# A nanobody interface on a plasmid maintenance system killer protein

The surface covered by the binder lay toward the amino end of the target, a plasmid maintenance system killer protein from Alphaproteobacteria. It comprised the opening stretch of the chain, helical segments and their adjoining loops, with a mixture of charged and nonpolar side chains.

Target sequence: MEIESITDKALRRFFETGNAKGLVGDVNRLRKMLAFIAAAGSLDELSVPPNYGLHPLTGDRSGIWSMTVTRNWRLTVSINDEGALTDLNLEDYHGA

Starting nanobody (VHH) sequence: QVQLVETGGGLVQPGGSLRLSCAASGFNFVVFRFGWARQVPGKGLEWVSYIRVRGRTGYQSSVKGRFTISRDNAKSTVYLQMNSLKPEDTAVYYCARYSINKTDLRSVGSFDYWGQGTQVTVSS

Computed backbone of the complex, before any changes:
């Protein structure tokens, strides 16, 4: 899937350059997750790995999807009308 | 490290053709958008063409129908096929990668990494 925007500055730098400075969570798992996301053809393919825990958020966060990086960190993302991923972000699960 | 290396420039007569190649390395090529820009003598740097991840393209009006941008993910390479070349196409041509958060694909301000450029000269 095409990734059009990344909100987290450290995640954006990591995606653009491979530089993991300031990147929280698990760098090796994030690398694998980003590679899988890029290769996936649809949201349905992103739901296949059970340990990613892909699910939609609700309420004020409706339209946002969440995946598990670690116990304390989530990848969140929106999907636009063209099927591209927007506002990919790395979020603190309990400190938000 | 991110690298973009252009080849295929040269001297060509009006009406001729050239194919520019841009070899990319040091990053995951398949997930990025790419474009071409040119520095025309006596004019500023101008955007020429883009190609998106899934292959959708756009062109500056002055080159549309004559130039074709393409990508080969297996070779990590971007191409610019230039046909029906005119003296006005004389420029240094740059391959460039779009920054992930930029939405204006028709702006050179949206590129984050540039090649060194290759000279194209169209002259009789």
């Amino acid at each position: 899937m095409e990734i059009e925007s990344i909100t987290d500055k450290a995640l954006r730098r990591f995606f653009e350059t491979g530089n993991a400075k300031g990147l929280v969570g698990d760098v090796n798992r994030l690398r694998k997750m980003l590679a899988f996301i890029a290769a996936a053809g649809s949201l349905d393919e992103l739901s296949v790995p059970p340990n990613y825990g892909l699910h939609p958020l609700t309420g004020d966060r409706s339209g946002i999807w969440s995946m598990t990086v670690t116990r304390n960190w989530r990848l969140t993302v929106s999907i636009n009308d063209e099927g591209a991923l927007t506002d990919l972000n790395l979020e603190d699960y309990h400190g938000a | 490290q991110v690298q973009l290396v252009e080849t295929g420039g040269g001297l060509v007569q009006p009406g001729g053709s050239l194919r520019l190649s841009c070899a990319a390395s040091g990053f995951n090529f398949v997930v990025f958008r790419f474009g071409w820009a040119r520095q025309v003598p006596g004019k500023g740097l101008e955007w020429v063409s883009y190609i998106r991840v899934r292959g959708r393209t756009g062109y500056q009006s002055s080159v549309k129908g004559r130039f074709t941008i393409s990508r080969d993910n297996a070779k990590s390479t971007v191409y610019l096929q230039m046909n029906s070349l005119k003296p006005e196409d004389t420029a240094v041509y740059y391959c460039a990668r779009y920054s992930i958060n930029k939405t204006d694909l028709r702006s050179v301000g949206s590129f984050d990494y540039w090649g060194q450029g290759t000279q194209v000269t169209v002259s009789s």

All structures were predicted, and every effect reflects a computed assessment of the interface rather than a measurement. Residues are numbered sequentially along each chain, not by an antibody convention. Each candidate was made from the running best, initially the starting nanobody, which had no reliable placement on the target.

## The three binding loops

N to D at position 101, in the binder's CDR3, was expected to lower affinity for the target. The mutation exchanged a neutral amide for a negative charge, but neither form was placed securely enough for contacts to explain the loss.

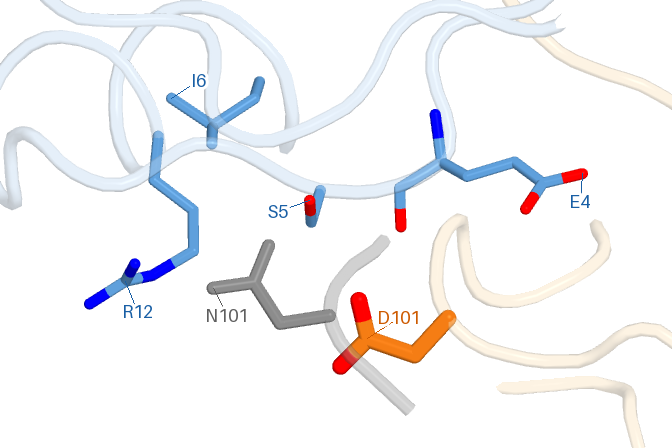
N to D at binder position 101, with the old side chain in gray, the new one in orange, and target E4, S5, I6 and R12 in blue. Here and below, any dashes link polar atoms that lie close in one sampled model; the text follows the consensus of the predictions, so the two can differ.

With the running best as the baseline, R to A at position 52 in CDR2 lowered predicted affinity. A long, positive side chain was reduced to a methyl group, and the binding geometry remained unresolved.

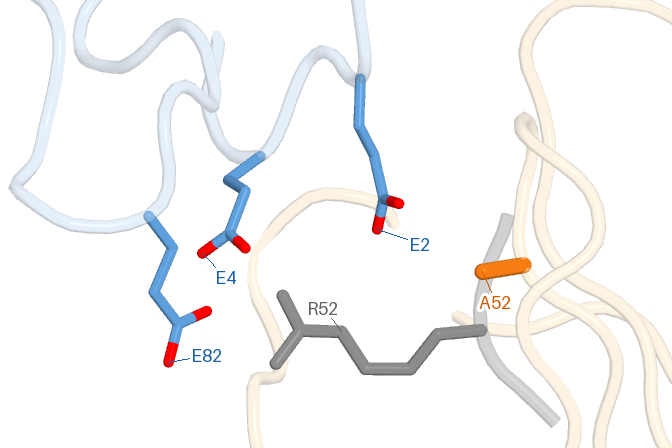
R to A at binder position 52, with target E2, E4 and E82.

Owing to the mutation of I to R at position 100 in CDR3, the modelled complex weakened. A charged group may have been unwelcome in place of a hydrocarbon, although no dependable contacts supported that inference.

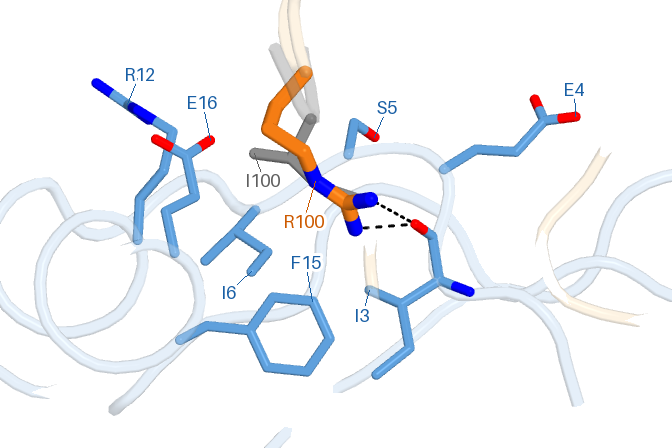
I to R at binder position 100, with target residues including I6, R12, F15 and E16.

Against the target, the form carrying R to N at position 33 in CDR1 was predicted to perform worse than the running best. The side chain lost both length and charge, but its partners on the target could not be identified.

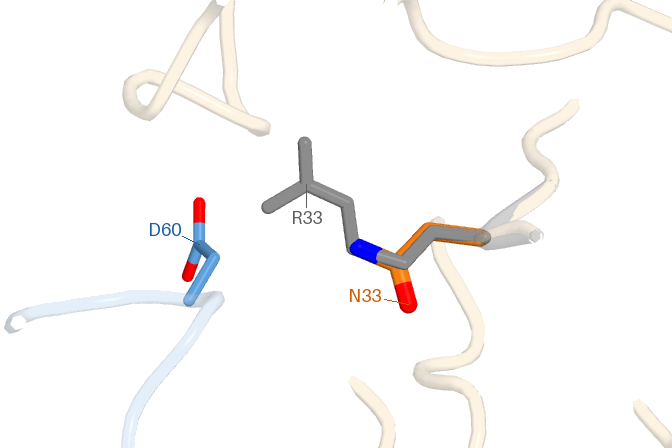
R to N at binder position 33, with target D60 and the old binder laid onto the new pose.

For R to N at position 52, the computed result was a loss of binding relative to the running best. Unlike alanine, asparagine could form side-chain hydrogen bonds, yet the binder's location was still uncertain.

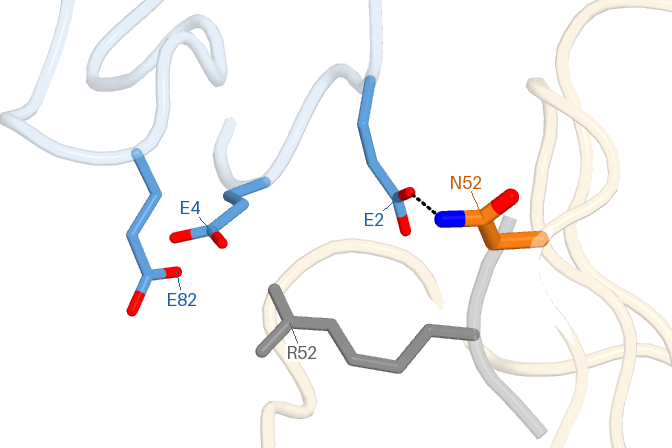
R to N at binder position 52, with target E2, E4 and E82.

After N to L at position 101, the binder was predicted to bind more loosely. A nonpolar side chain of similar size replaced the amide without producing a well-defined complex.

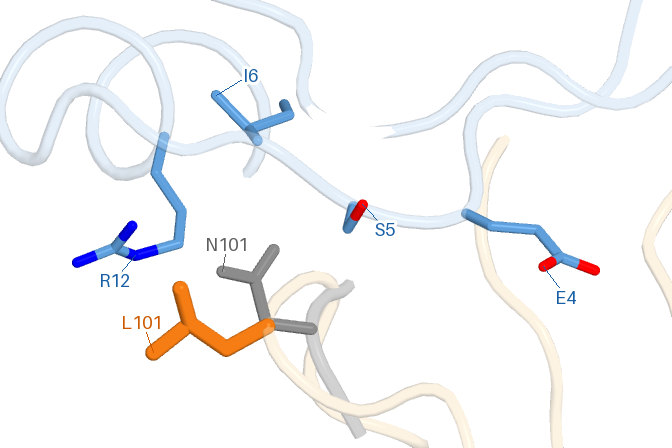
N to L at binder position 101, with target E4, S5, I6 and R12.

R to Y at position 52 in the binder was expected to lower affinity. An aromatic ring took the place of the positive group, again with no trustworthy structure to account for the effect.

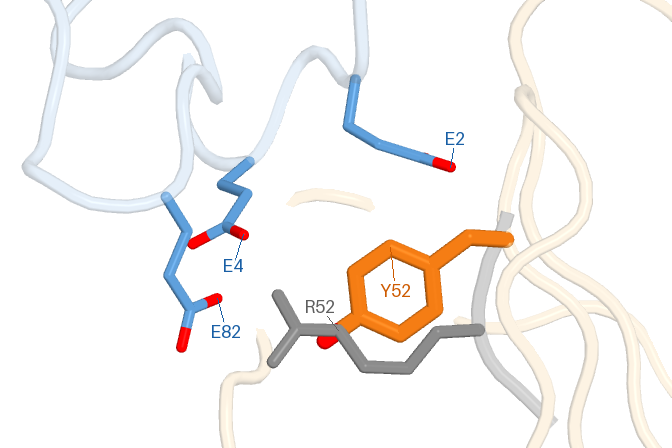
R to Y at binder position 52, with target E2, E4 and E82.

Relative to the running best, N to W at position 101 reduced predicted affinity. The indole added considerable bulk to CDR3, but where it met the target remained in doubt.

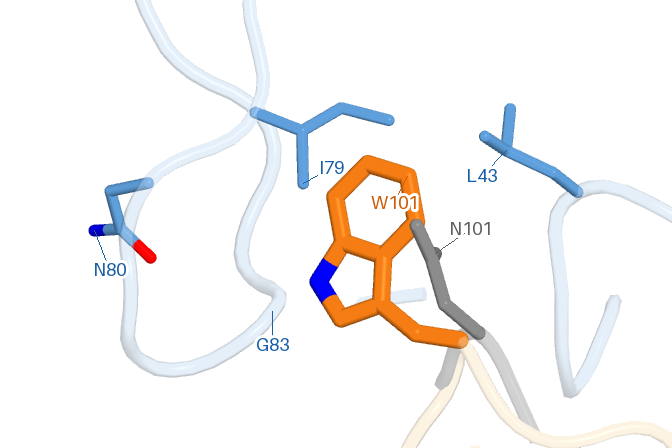
N to W at binder position 101, with target L43, I79, N80 and G83 and the old binder laid onto the new pose.

With V to A at position 53 in CDR2, the modelled complex weakened. The smaller side chain offered less nonpolar surface, though no particular lost contact could be established.

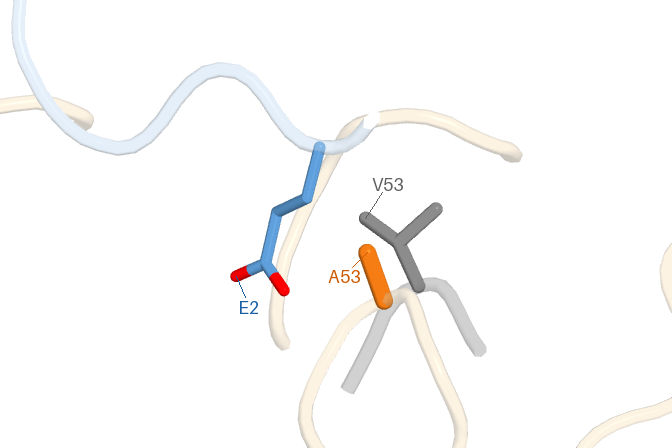
V to A at binder position 53, with target E2.

The form with R to K at position 52 performed worse than the running best in the prediction, and it too lacked a settled orientation. Since lysine kept the positive charge, the losses at this position together suggested a need for arginine's reach or its guanidinium group.

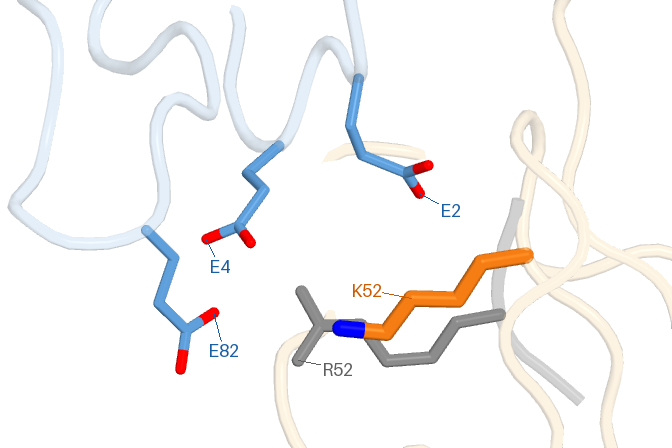
R to K at binder position 52, with target E2, E4 and E82.

When binding was computed for R to P at position 33, the result was a loss. Proline removed a charge and restricted the backbone, but the uncertain structures could not distinguish these effects. The starting nanobody remained the running best.

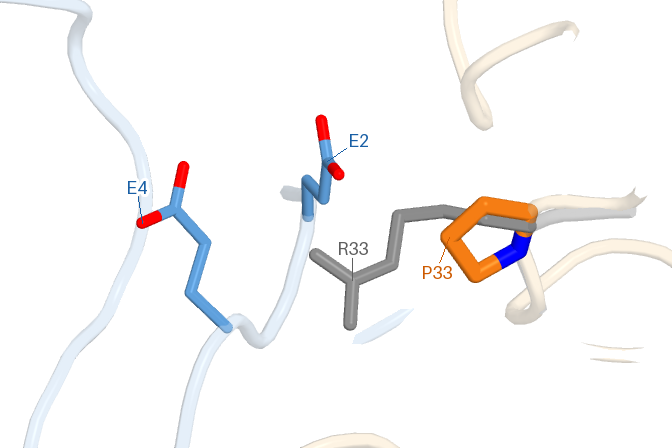
R to P at binder position 33, with target E2 and E4.

## CDR3, CDR1 and the helix around target F15

After I to L at position 100, the binder was predicted to bind far more tightly. Whereas the isoleucine form had no reliable placement, binder L100 made a backbone-to-backbone hydrogen bond with target I6 and rested against target R12, F15 and E16.

Leucine and isoleucine have the same composition, but isoleucine branches closer to the backbone. Moving the branch outward may have let the main chain approach the target while the side chain met nonpolar surface. Together with the loss for arginine, this suggested that both shape and hydrophobicity mattered. The mutation was carried forward.

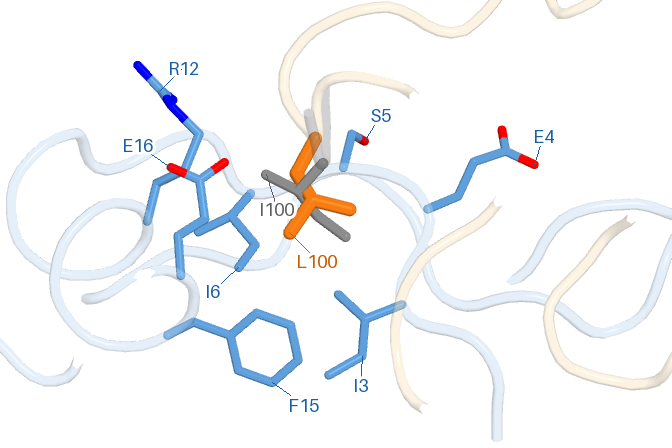
I to L at binder position 100, with target residues including I6, R12, F15 and E16.

F to N at position 32, in the binder's CDR1, was expected to lower affinity sharply. The phenylalanine had lain against target E16, and with asparagine the complex was no longer well defined. The broad ring probably supplied packing that a small polar amide could not, and F32 was retained.

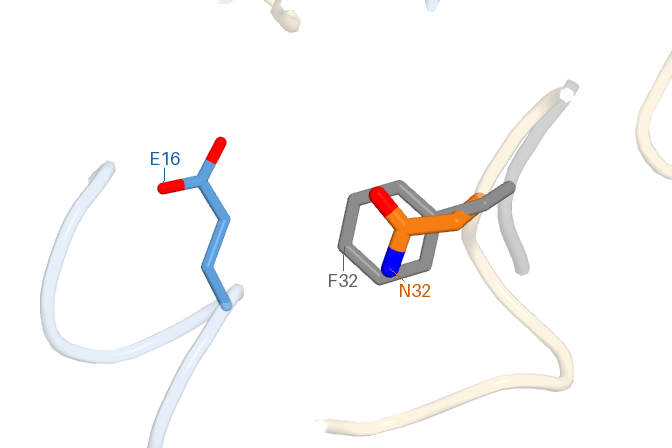
F to N at binder position 32, with target E16.

With the running best as the baseline, N to E at position 101 raised predicted affinity. Asparagine had touched target R12, and glutamate preserved that contact while adding a salt bridge to the same residue, a plausible source of the gain. Aspartate's earlier loss might have reflected its shorter reach. However, aspartate, leucine and tryptophan had all been tried here before binder L100 was present, so the comparison was indirect. E101 joined L100 in the running best.

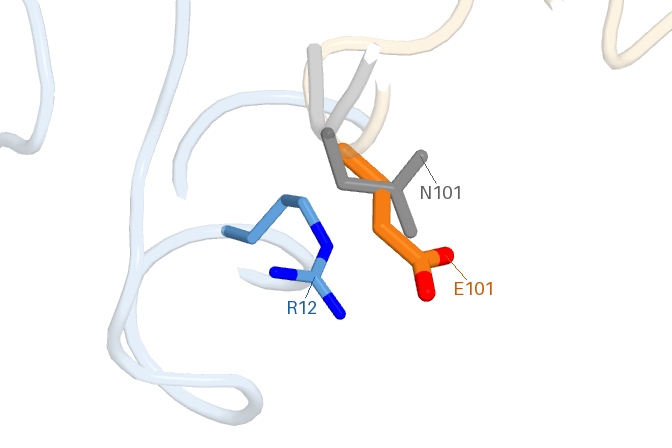
N to E at binder position 101, with target R12.

Owing to the mutation of N to L at position 28 in CDR1, the modelled complex strengthened. Asparagine had made no consistent contact with the target. Leucine nestled against target F15 and L34, and its backbone hydrogen-bonded to that of F15. Covering these nonpolar residues with another nonpolar side chain probably contributed to the gain.

The binder also shifted on the target. Its F27 came against target E16 and T17, and its V30 against target A35. Meanwhile, binder R33 lost its packing on target E4 and its hydrogen bond to that residue's backbone, and binder R52 lost its salt bridge to E4. The improvement may therefore have reflected the whole rearrangement. L28 was carried forward.

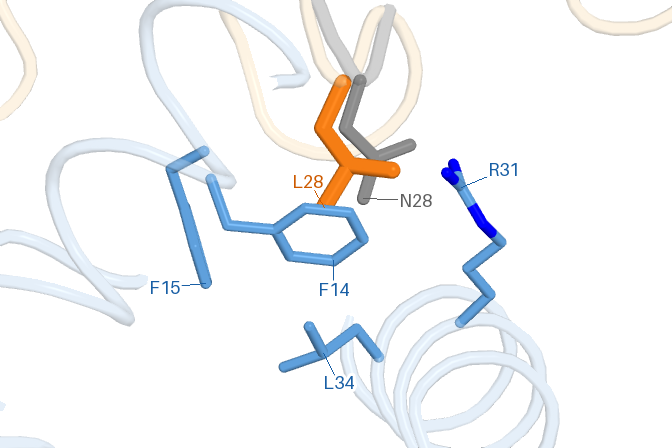
N to L at binder position 28, with target F14, F15, R31 and L34 and the old binder laid onto the new pose.

## CDR2 and the helix end at target A39

Against the target, the form carrying R to Y at position 54 in CDR2 was predicted to perform far worse than the running best. Arginine had hydrogen-bonded to the backbone of target A39 and lain along A39, A40 and G41, whereas the tyrosine form could not be placed with confidence. Carbonyl groups exposed at the end of a helix suit a flexible, positive hydrogen-bond donor, a role that the rigid, neutral ring presumably could not fill. R54 was retained.

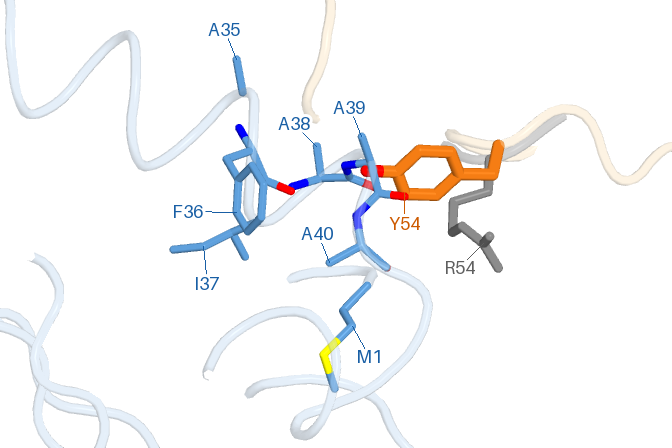
R to Y at binder position 54, with target M1 and A35 through A40 and the variant laid onto the earlier design's pose.

## The assembled interface

The best design overall combined I to L at position 100, N to E at position 101 and N to L at position 28. It had a confidently modelled interface and was predicted to bind far better than the start.

Final sequence: QVQLVETGGGLVQPGGSLRLSCAASGFLFVVFRFGWARQVPGKGLEWVSYIRVRGRTGYQSSVKGRFTISRDNAKSTVYLQMNSLKPEDTAVYYCARYSLEKTDLRSVGSFDYWGQGTQVTVSS

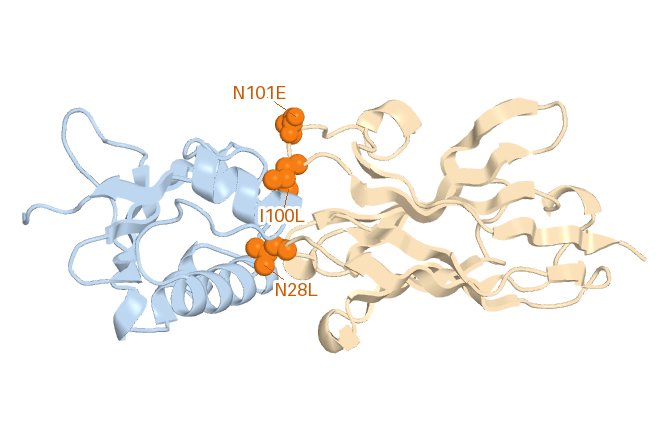
The whole final complex, with the target in pale blue, the binder in pale orange and the side chains that differ from the start as orange spheres.

The predictions favored a nonpolar CDR1 over the target's helices. Binder L28, V31 and F32 gathered around target F15, with binder F27 and V30 extending the contact. In CDR2, binder V53 touched target E2 and A38 and hydrogen-bonded to E2 through its backbone.

Arginines supplied much of the polar interface. Binder R33 formed salt bridges with target E2 and E4, and binder R52 with E2. Binder R54 and R97 hydrogen-bonded to the backbones of target A39 and E16, respectively.

In CDR3, the predictions favored leucine at position 100 and glutamate at 101, although their contacts changed as the design developed. In the final complex, L100 packed against target I6, while E101 no longer bridged to target R12 and lay near the like charge of target E16, leaving its continued benefit uncertain.

Overall, the predictions for this target favored a binder with leucines at 28 and 100, phenylalanine at 32 and arginine at 54. On less certain structural evidence, they also favored keeping arginines at 33 and 52 and valine at 53. The changes to avoid were shrinking these nonpolar side chains, placing a positive charge at 100, and replacing these arginines, even with lysine at 52.